# Redesigning an antibody Fv against an EthD domain-containing protein

Target, an EthD domain-containing protein from Gammaproteobacteria: MMKLICIVKRLPELSYEEFLDHWCYQHADLIKKYADVLGINRYVQSQSIESREIQSQMTSLRNMTDFDFDGIAELWYPSLEIHLNSRNTLEGAQALEEIIADEKRFIDLSRSRMWYSCEYTVL

Starting antibody Fv, with H: for the heavy chain, L: for the light chain, and residues numbered sequentially along each: VH: QVQLVQSGAEVKKPGASVKVSCKASGYTFTDYTINWVRQATGQGLEWMGGMYPRERVAGYAQKFQGRVTMTTNTAISTAYMELSSLRSEDTAVYYCVRTSNEYEDGELLRLFEPWGQGTLVTVSS VL: QSVLTQPPSASGTPGQRVTISCSGSSSIMGFFSISWYQQLPGTAPKLLIYSDNKRASGVPDRFSGSKSGTSASLAIGGLQSEDEADYYCAAVPRVGSQLIVFGGGTRLTVL

Backbone model:
């Protein structure tokens, strides 16, 4: 099982509410539409909680620098091979193009990050 | 000079397997993918799959999944394509081709060059 | 049947301008870039055009590519006898995919 982790920063012209509206509805519907074609087993969106005072206490205790992001998306795939092969069909390649085109409507990709990972459960 | 040199022609019987090699030179082998494309006599070009040498991961065209395996030996800058359960319809020239990643105007471009010289595989009973 | 449709043949005389067409669905033509390959008899394909209209290194400027709507074109100006070859269009995704889809090819004869 492979996971793709995405740290997402919204476009600077969008309010947080505009970003969430697009992400949780329009983008989520697009992911659901293409989940089978792209081999996505699970998709989770984690929204930032507006809690700056409480969060500042935690980060200041650890002397952390600012890190400005709006949420995390997580996508699970059965394997890296299945992930690659899913986009090696006409349908998969077209699906991926549509998803990336939609990301550009609400995500500042230059300030966002993504990487492949595996999970190791400790508890 | 960037160059891809393939192994020689093969004659196989139906049901056998064939493994074609592709030796790369003139560039950093692990910085590019190697793709395989075949062409039956008098026919068009057909993509079979591609290999990421650094990650040691291959992706395949749906038509060939289950019959094709693409591997590399990075120590000698060589890519391999193995096709099993051969039939007469698999008679073709098999090409390896390097795929470079370029960025122009903020878009990722995949350039398929150079091509190997081709390897004729003949499947006959 | 090919996802990309090319005429099976084309012809011209030396010095003439010829055009080879390549058509596909609106989704392929809208999302994928088009490239063009020349295959001289008995040789491997050679990249001519990528990203719809950009010439590969070393390709003469008499070769040009364009794309409009559901159709792409390769134009060859100042036709020469050595241009007699098979020409393939191909669709290449602009995102993280290894896929390339070739047209059926066009045999160009120089009369």
């Amino acid at each position: 099982m492979m996971k793709l982790i995405c740290i997402v920063k919204r476009l600077p012209e969008l309010s947080y509410e505009e970003f969430l509206d697009h992400w949780c509805y329009q983008h989520a519907d697009l992911i659901k539409k293409y989940a089978d074609v792209l081999g996505i087993n699970r998709y989770v969106q984690s929204q930032s909680i507006e809690s700056r005072e409480i969060q500042s206490q935690m980060t200041s205790l650890r002397n952390m620098t600012d890190f400005d992001f709006d949420g995390i998306a997580e996508l699970w795939y059965p394997s890296l091979e299945i992930h690659l092969n899913s986009r090696n069909t006409l349908e998969g390649a077209q699906a991926l193009e549509e998803i990336i085109a939609d990301e550009k409507r609400f995500i500042d990709l230059s300030r966002s990050r993504m990487w492949y990972s595996c999970e190791y459960t400790v508890l | 000079q960037v160059q891809l040199v393939q192994s020689g022609a093969e004659v196989k019987k139906p049901g056998a397997s064939v493994k074609v090699s592709c030796k790369a030179s003139g560039y950093t082998f692990t910085d590019y993918t190697i793709n395989w494309v075949r062409q039956a006599t008098g026919q068009g070009l057909e993509w079979m799959g591609g290999m990421y040498p650094r990650e040691r991961v291959a992706g395949y065209a749906q038509k060939f999944q289950g019959r094709v395996t693409m591997t590399t030996n990075t120590a000698i800058s060589t890519a391999y394509m193995e096709l099993s359960s051969l039939r007469s319809e698999d008679t073709a020239v098999y090409y390896c081709v390097r795929t470079s990643n370029e960025y122009e105007d903020g878009e990722l471009l995949r350039l398929f060059e150079p091509w190997g010289q081709g390897t004729l595989v003949t499947v006959s009973s | 049947q090919s996802v990309l449709t090319q005429p099976p043949s084309a012809s011209g005389t030396p010095g003439q301008r010829v055009t080879i067409s390549c058509s596909g669905s609106s989704s392929i033509m809208g999302f994928f870039s088009i490239s063009w390959y020349q295959q001289l008899p008995g040789t491997a394909p050679k990249l001519l055009i990528y990203s719809d209209n950009k010439r590969a290194s070393g390709v003469p400027d008499r070769f040009s590519g364009s794309k409009s709507g559901t159709s792409a074109s390769l134009a060859i100006g100042g036709l020469q006898s050595e241009d007699e070859a098979d020409y393939y269009c191909a669709a290449v995704p602009r995102v993280g995919s290894q896929l390339i889809v070739f047209g059926g090819g066009t045999r160009l004869t120089v009369l």

Every structure and every verdict on binding below comes from computation, and none has been measured in the laboratory.

## 1. L:Ser27Thr

L:Ser27 sits in CDR-L1, where its side chain hydrogen-bonds to the target's Gln94. The swap to threonine keeps the hydroxyl and adds a methyl group.

The change is predicted to be severely damaging, and the running best stays as it was. The model does not settle on a trustworthy placement for this candidate, so its contacts cannot be read. The extra methyl may crowd a spot that suits the smaller serine, but that is only an inference.

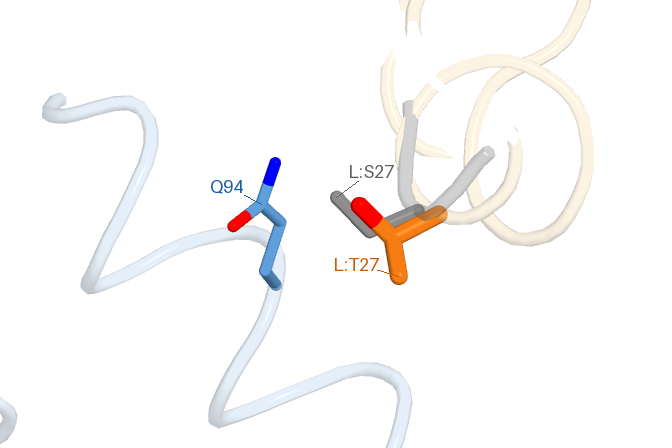
L:Ser27Thr laid onto the earlier design's pose, with the target's Gln94 drawn; the old side chain is gray, the new one orange and the target blue. Only one of the repeated predictions is pictured each time, with dashes for its possible hydrogen bonds; the text goes by what most predictions agree on, which may be fewer bonds.

## 2. H:Gly59Lys + L:Phe32Asp + L:Arg94Ser

Three swaps arrive together. H:Gly59, in CDR-H2, lies close to the target's Asn85 and Asn88 with little real contact. L:Phe32, in CDR-L1, rests its ring against the target's Leu90, Ala93 and Gln94. L:Arg94, in CDR-L3, hydrogen-bonds through its backbone to the target's Glu97.

This candidate scores far below the running best, which is kept. Again no reliable pose emerges, and the three effects cannot be separated. One likely contributor is L:Asp32, since a small charged side chain is a poor replacement for an aromatic ring beside leucine and alanine.

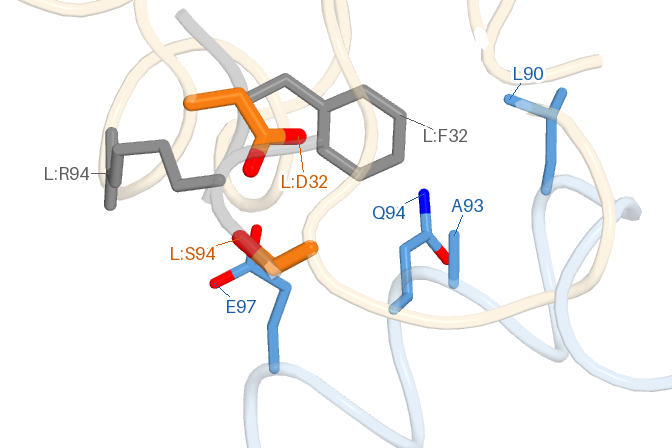
L:Phe32Asp and L:Arg94Ser laid onto the earlier design's pose, with the target's Leu90, Ala93, Gln94 and Glu97 drawn.

## 3. L:Phe31Ala + L:Asp52Asn + L:Gly96Pro

All three positions are in the light chain. L:Phe31, in CDR-L1, lies against the target's Glu97 and Glu98. L:Asp52, in CDR-L2, has no steady contact with the target. L:Gly96, in CDR-L3, only brushes the target's Arg87 and Leu96.

Together the swaps are predicted to be advantageous, and this candidate becomes the running best. L:Ala31 still touches the target's Glu97 but leaves Glu98, while L:Pro96 now also grazes Ile100. Elsewhere H:Val57 reaches the target's Glu81 and L:Leu99 reaches Thr89, though the backbone hydrogen bond from L:Arg94 is lost. Removing a large aromatic ring from beside two acidic residues may help, but nothing here isolates any one swap.

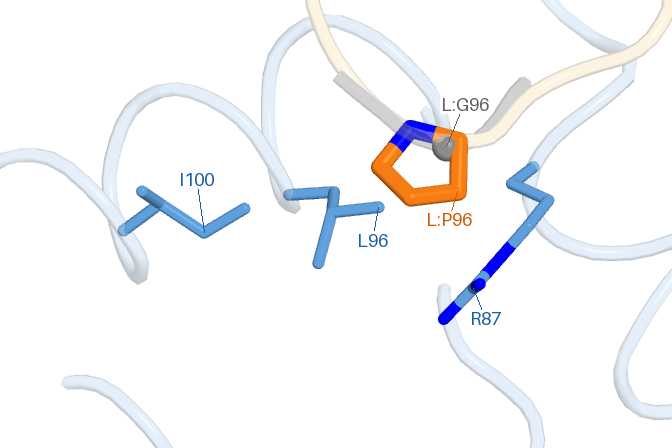
L:Gly96Pro, with the target's Arg87, Leu96 and Ile100 drawn.

## 4. L:Leu99Phe

L:Leu99 is a CDR-L3 residue whose side chain lies against the target's Asn88, Thr89 and Leu90. Phenylalanine is also apolar, but larger and aromatic.

The modelled interaction gets weaker, so the running best does not change. L:Phe99 touches the same three target residues, and the one recorded loss is distant: H:Val57 no longer meets the target's Leu80. The bulkier ring may fit less comfortably than leucine, although the contacts alone hardly account for the result.

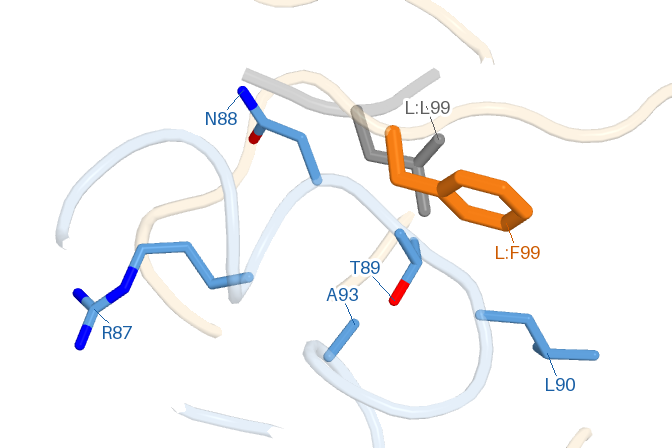
L:Leu99Phe, with the target's Arg87, Asn88, Thr89, Leu90 and Ala93 drawn.

## 5. L:Ala31Phe + L:Pro96Gly

This pair restores the starting residues at two positions while leaving L:Asn52 in place. In the running best, L:Ala31 touches the target's Glu97, and L:Pro96 skims Arg87, Leu96 and Ile100.

The candidate is expected to have reduced affinity, and it is not carried forward. L:Phe31 regains the target's Glu98 and L:Arg94 recovers its backbone hydrogen bond to Glu97, whereas H:Val57 lets go of Glu81. More contacts near the acidic residues therefore do not bring a better prediction. The result suggests that alanine and proline help as a pair, without showing which matters more.

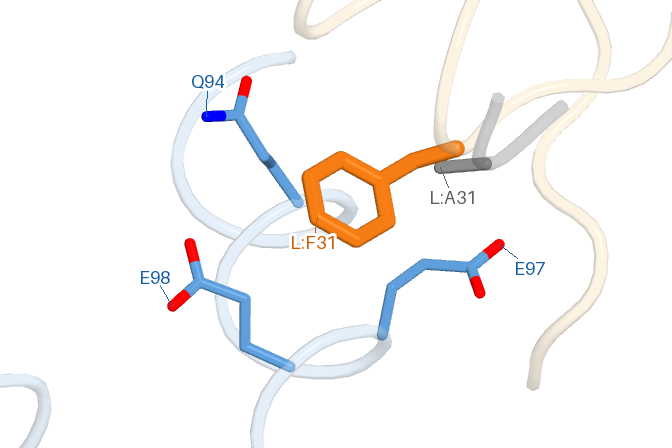
L:Ala31Phe, with the target's Gln94, Glu97 and Glu98 drawn.

## 6. L:Leu99Ala

L:Leu99 is tested again, this time by trimming its side chain to a single methyl. The leucine covers the target's Asn88, Thr89 and Leu90.

Predicted affinity falls sharply, and the running best stands. No dependable pose is found. Alanine is probably too small to replace leucine's apolar surface here.

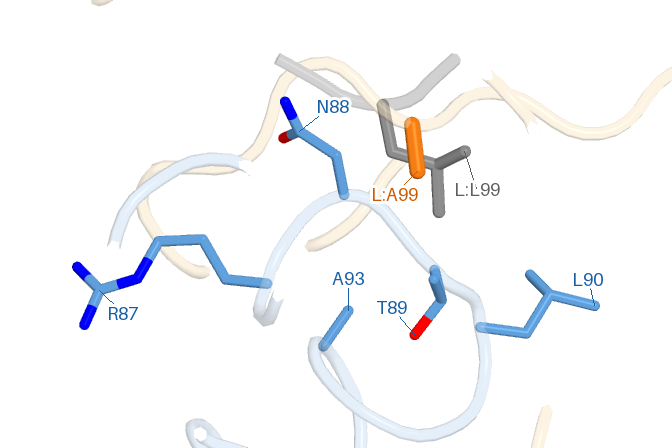
L:Leu99Ala, with the target's Arg87, Asn88, Thr89, Leu90 and Ala93 drawn.

## 7. H:Ala58Ser + H:Gly59His + L:Leu99Thr

H:Ala58 and H:Gly59 are neighbors in CDR-H2. The first skirts the target's Glu81 and Asn85, the second Asn85 and Asn88. L:Leu99 makes its usual contacts with the target's Asn88, Thr89 and Leu90.

The combination is predicted to be highly damaging and is set aside, despite several new polar contacts. H:Ser58 forms a backbone hydrogen bond to the target's Asn85, while H:His59 and H:Tyr52 both hydrogen-bond to Asn88. Against that, L:Thr99 and L:Val3 lose Leu90, H:Val57 loses Leu80, and H:Trp47 loses Asn88. The new hydrogen bonds may not repay the lost apolar contact, but the swaps cannot be judged separately.

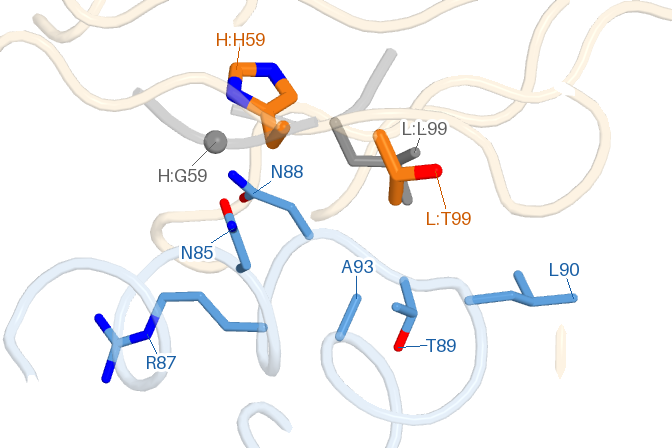
L:Leu99Thr and H:Gly59His, with the target's Asn85, Arg87, Asn88, Thr89, Leu90 and Ala93 drawn.

## 8. H:Val57Pro + L:Leu99Ile

H:Val57, in CDR-H2, nestles against the target's Leu80, Glu81 and Leu84. L:Leu99 again covers Asn88, Thr89 and Leu90. Both replacements are apolar.

This candidate also ranks far below the running best, which remains in place. H:Pro57 keeps only the target's Leu84, H:Tyr52 loses that same residue, and L:Ile99 no longer meets Leu90. Similar polarity is evidently not enough, and side-chain shape probably matters too. The two contributions remain entangled.

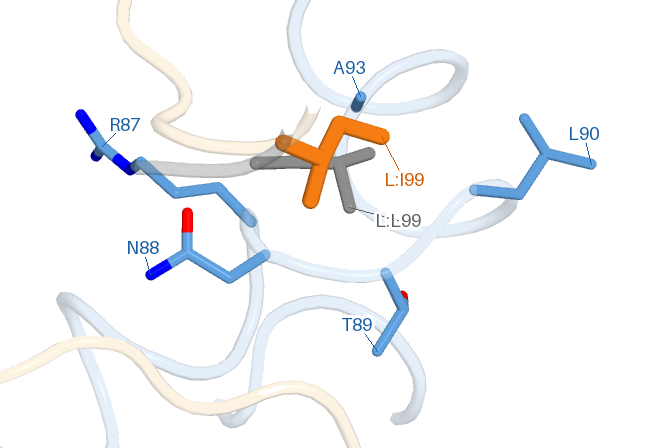
L:Leu99Ile, with the target's Arg87, Asn88, Thr89, Leu90 and Ala93 drawn.

## 9. H:Gly59Asp

Here H:Gly59 changes alone. It has no side chain and sits beside the target's Asn85 and Asn88 without firm contact. Aspartate brings a negative charge and the ability to hydrogen-bond.

The swap is predicted to be strongly damaging, so glycine stays. Yet H:Asp59 contacts both asparagines and hydrogen-bonds to Asn88, so the contacts do not explain the drop. There may simply be little room for a side chain at this position.

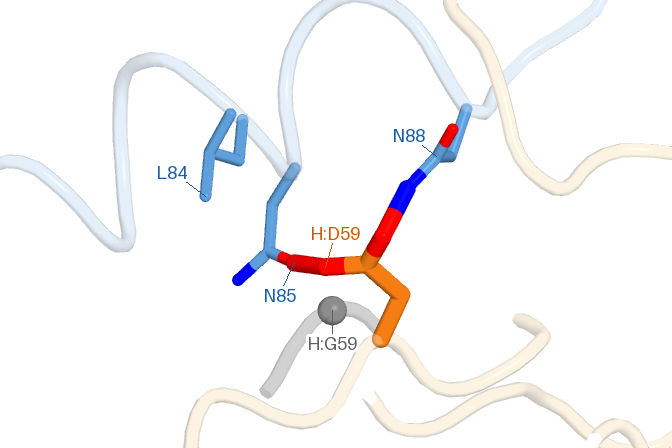
H:Gly59Asp, with the target's Leu84, Asn85 and Asn88 drawn.

## 10. H:Val57Ile + H:Phe112Asp

H:Val57 touches the target's Leu80, Glu81 and Leu84, and isoleucine extends it by one carbon. H:Phe112, in CDR-H3, has no steady target contact.

The pair scores above the running best and replaces it. H:Ile57 meets the same three target residues, and H:Asp112 still meets none. Isoleucine's extra apolar surface may suit the two leucines, but the contact pattern is unchanged and the gain cannot be assigned to either swap.

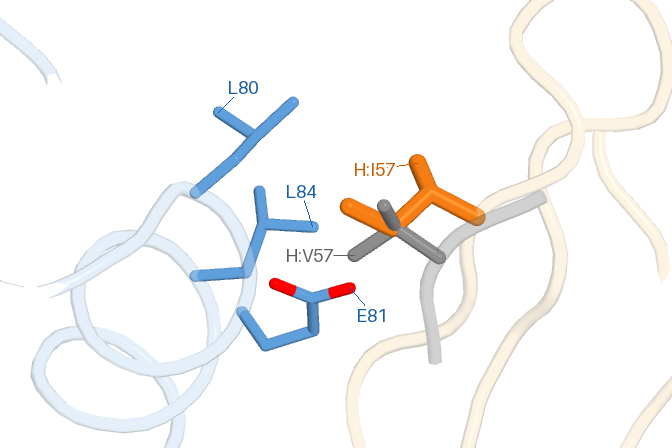
H:Val57Ile, with the target's Leu80, Glu81 and Leu84 drawn.

## 11. L:Gln98Leu

L:Gln98, in CDR-L3, holds the target's Asn88 twice, with one hydrogen bond from its backbone and another from its side chain. Leucine can keep only the first.

The swap is expected to enhance affinity, and the candidate becomes the running best. The backbone hydrogen bond survives, and the leucine side chain now lies against Asn88. Nearby, H:Ala58 gains a backbone hydrogen bond to the target's Asn85 as H:Tyr60 gives one up. L:Ala31 gains Gln94 and L:Val95 gains Ala93, while H:Trp47 leaves Asn88 and L:Val3 leaves Leu90. An apolar side chain probably costs less to bury than glutamine, which would offset the lost hydrogen bond.

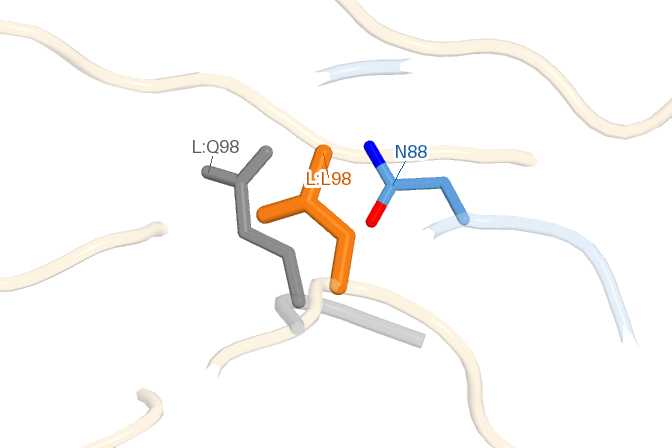
L:Gln98Leu, with the target's Asn88 drawn.

## 12. H:Gly59Leu

H:Gly59 is now only loosely near the target's Asn85. Leucine offers a sizeable apolar side chain without charge.

The modelled interaction gets much weaker, and the running best is retained. H:Leu59 does touch the target's Leu84, Asn85 and Asn88, but H:Ala58 loses its backbone hydrogen bond to Asn85 and L:Leu98 loses its packing against Asn88. A side chain here seems to disturb its neighbors, which again points to size.

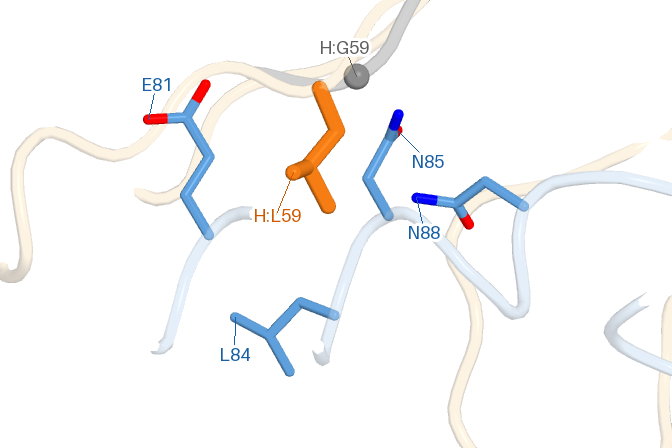
H:Gly59Leu, with the target's Glu81, Leu84, Asn85 and Asn88 drawn.

## 13. H:Glu55Gly + L:Ser27Arg + L:Leu98Phe

H:Glu55, in CDR-H2, barely reaches the target's Leu80. L:Ser27 is now merely close to Gln94. L:Leu98 contacts Asn88 through both its backbone hydrogen bond and its side chain.

The trio scores below the running best and is not adopted. L:Arg27 gains a hydrogen bond and packing with the target's Gln94, and L:Phe98 preserves both kinds of contact with Asn88. H:Gly55 touches nothing, and L:Ser97 loses its packing against Arg87. These contacts do not reveal which swap is responsible.

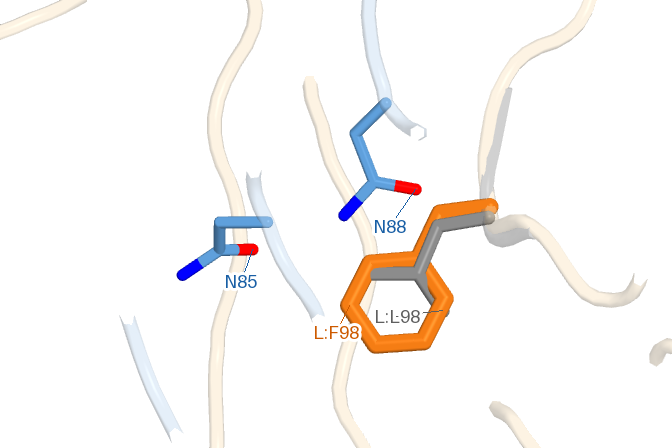
L:Leu98Phe, with the target's Asn85 and Asn88 drawn.

## 14. L:Leu99Thr

Threonine returns at L:99, this time alone. The leucine it replaces lies against the target's Asn88, Thr89 and Leu90.

The swap is predicted to be damaging, and the running best holds. The side chain of L:Thr99 hydrogen-bonds to the backbone of Asn88 but gives up leucine's packing on all three target residues. L:Val101 picks up Leu90, while L:Ser97 loses its packing on Arg87. Threonine is smaller and more polar, so it probably replaces leucine's apolar contact poorly.

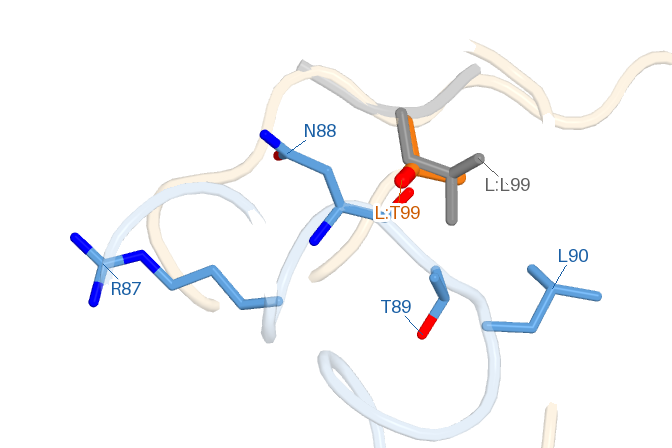
L:Leu99Thr, with the target's Arg87, Asn88, Thr89 and Leu90 drawn.

## The overall best

The best design is the candidate from trial 11. It combines L:Phe31Ala, L:Asp52Asn, L:Gly96Pro, H:Val57Ile, H:Phe112Asp and L:Gln98Leu, and its predicted binding ranks far above the start.

Final antibody Fv: VH: QVQLVQSGAEVKKPGASVKVSCKASGYTFTDYTINWVRQATGQGLEWMGGMYPRERIAGYAQKFQGRVTMTTNTAISTAYMELSSLRSEDTAVYYCVRTSNEYEDGELLRLDEPWGQGTLVTVSS VL: QSVLTQPPSASGTPGQRVTISCSGSSSIMGAFSISWYQQLPGTAPKLLIYSNNKRASGVPDRFSGSKSGTSASLAIGGLQSEDEADYYCAAVPRVPSLLIVFGGGTRLTVL

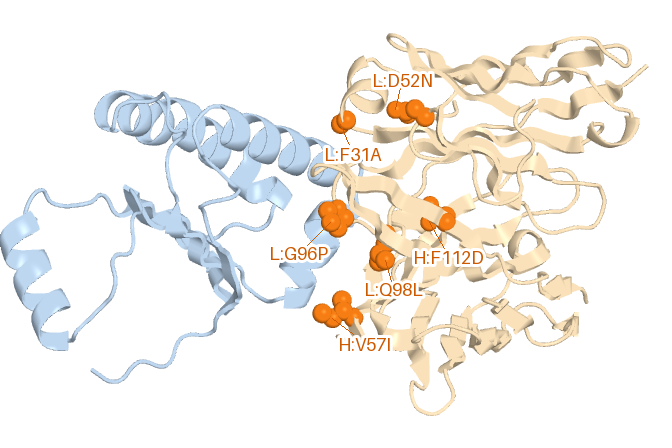
The whole final complex, with the target pale blue, the binder pale orange and the side chains that differ from the start shown as orange spheres.

## What this target wants from a binder

The predictions favor an apolar light-chain surface over the target's Asn88, Thr89 and Leu90. Leucine at L:99 is the clearest case: phenylalanine, alanine and threonine each fare worse alone, and isoleucine fails alongside another swap. At L:98, leucine beats glutamine in a direct comparison, while phenylalanine appears only in a losing trio.

On the heavy chain, H:57 calls for a branched apolar side chain facing the target's Leu80 and Leu84. Isoleucine is the best seen, though its gain is shared with H:Phe112Asp. H:59 is best left as glycine, since aspartate and leucine both fail badly alone, and lysine and histidine fail in combinations.

Near the target's Gln94 and Glu97, alanine at L:31 with proline at L:96 is favored as a pair. Serine at L:27 is the safer choice, because even threonine is predicted to be very harmful. L:Phe32 and L:Arg94 are worth keeping: in the final model the first covers Leu90 and Ala93, and the second forms a salt bridge with Glu97, but neither has been tested alone.

The main thing to avoid is trading well-fitted apolar contact for extra hydrogen bonds, or filling the space at H:59. Several candidates gain contacts and still score worse, so a new contact is not by itself a sign of better predicted binding.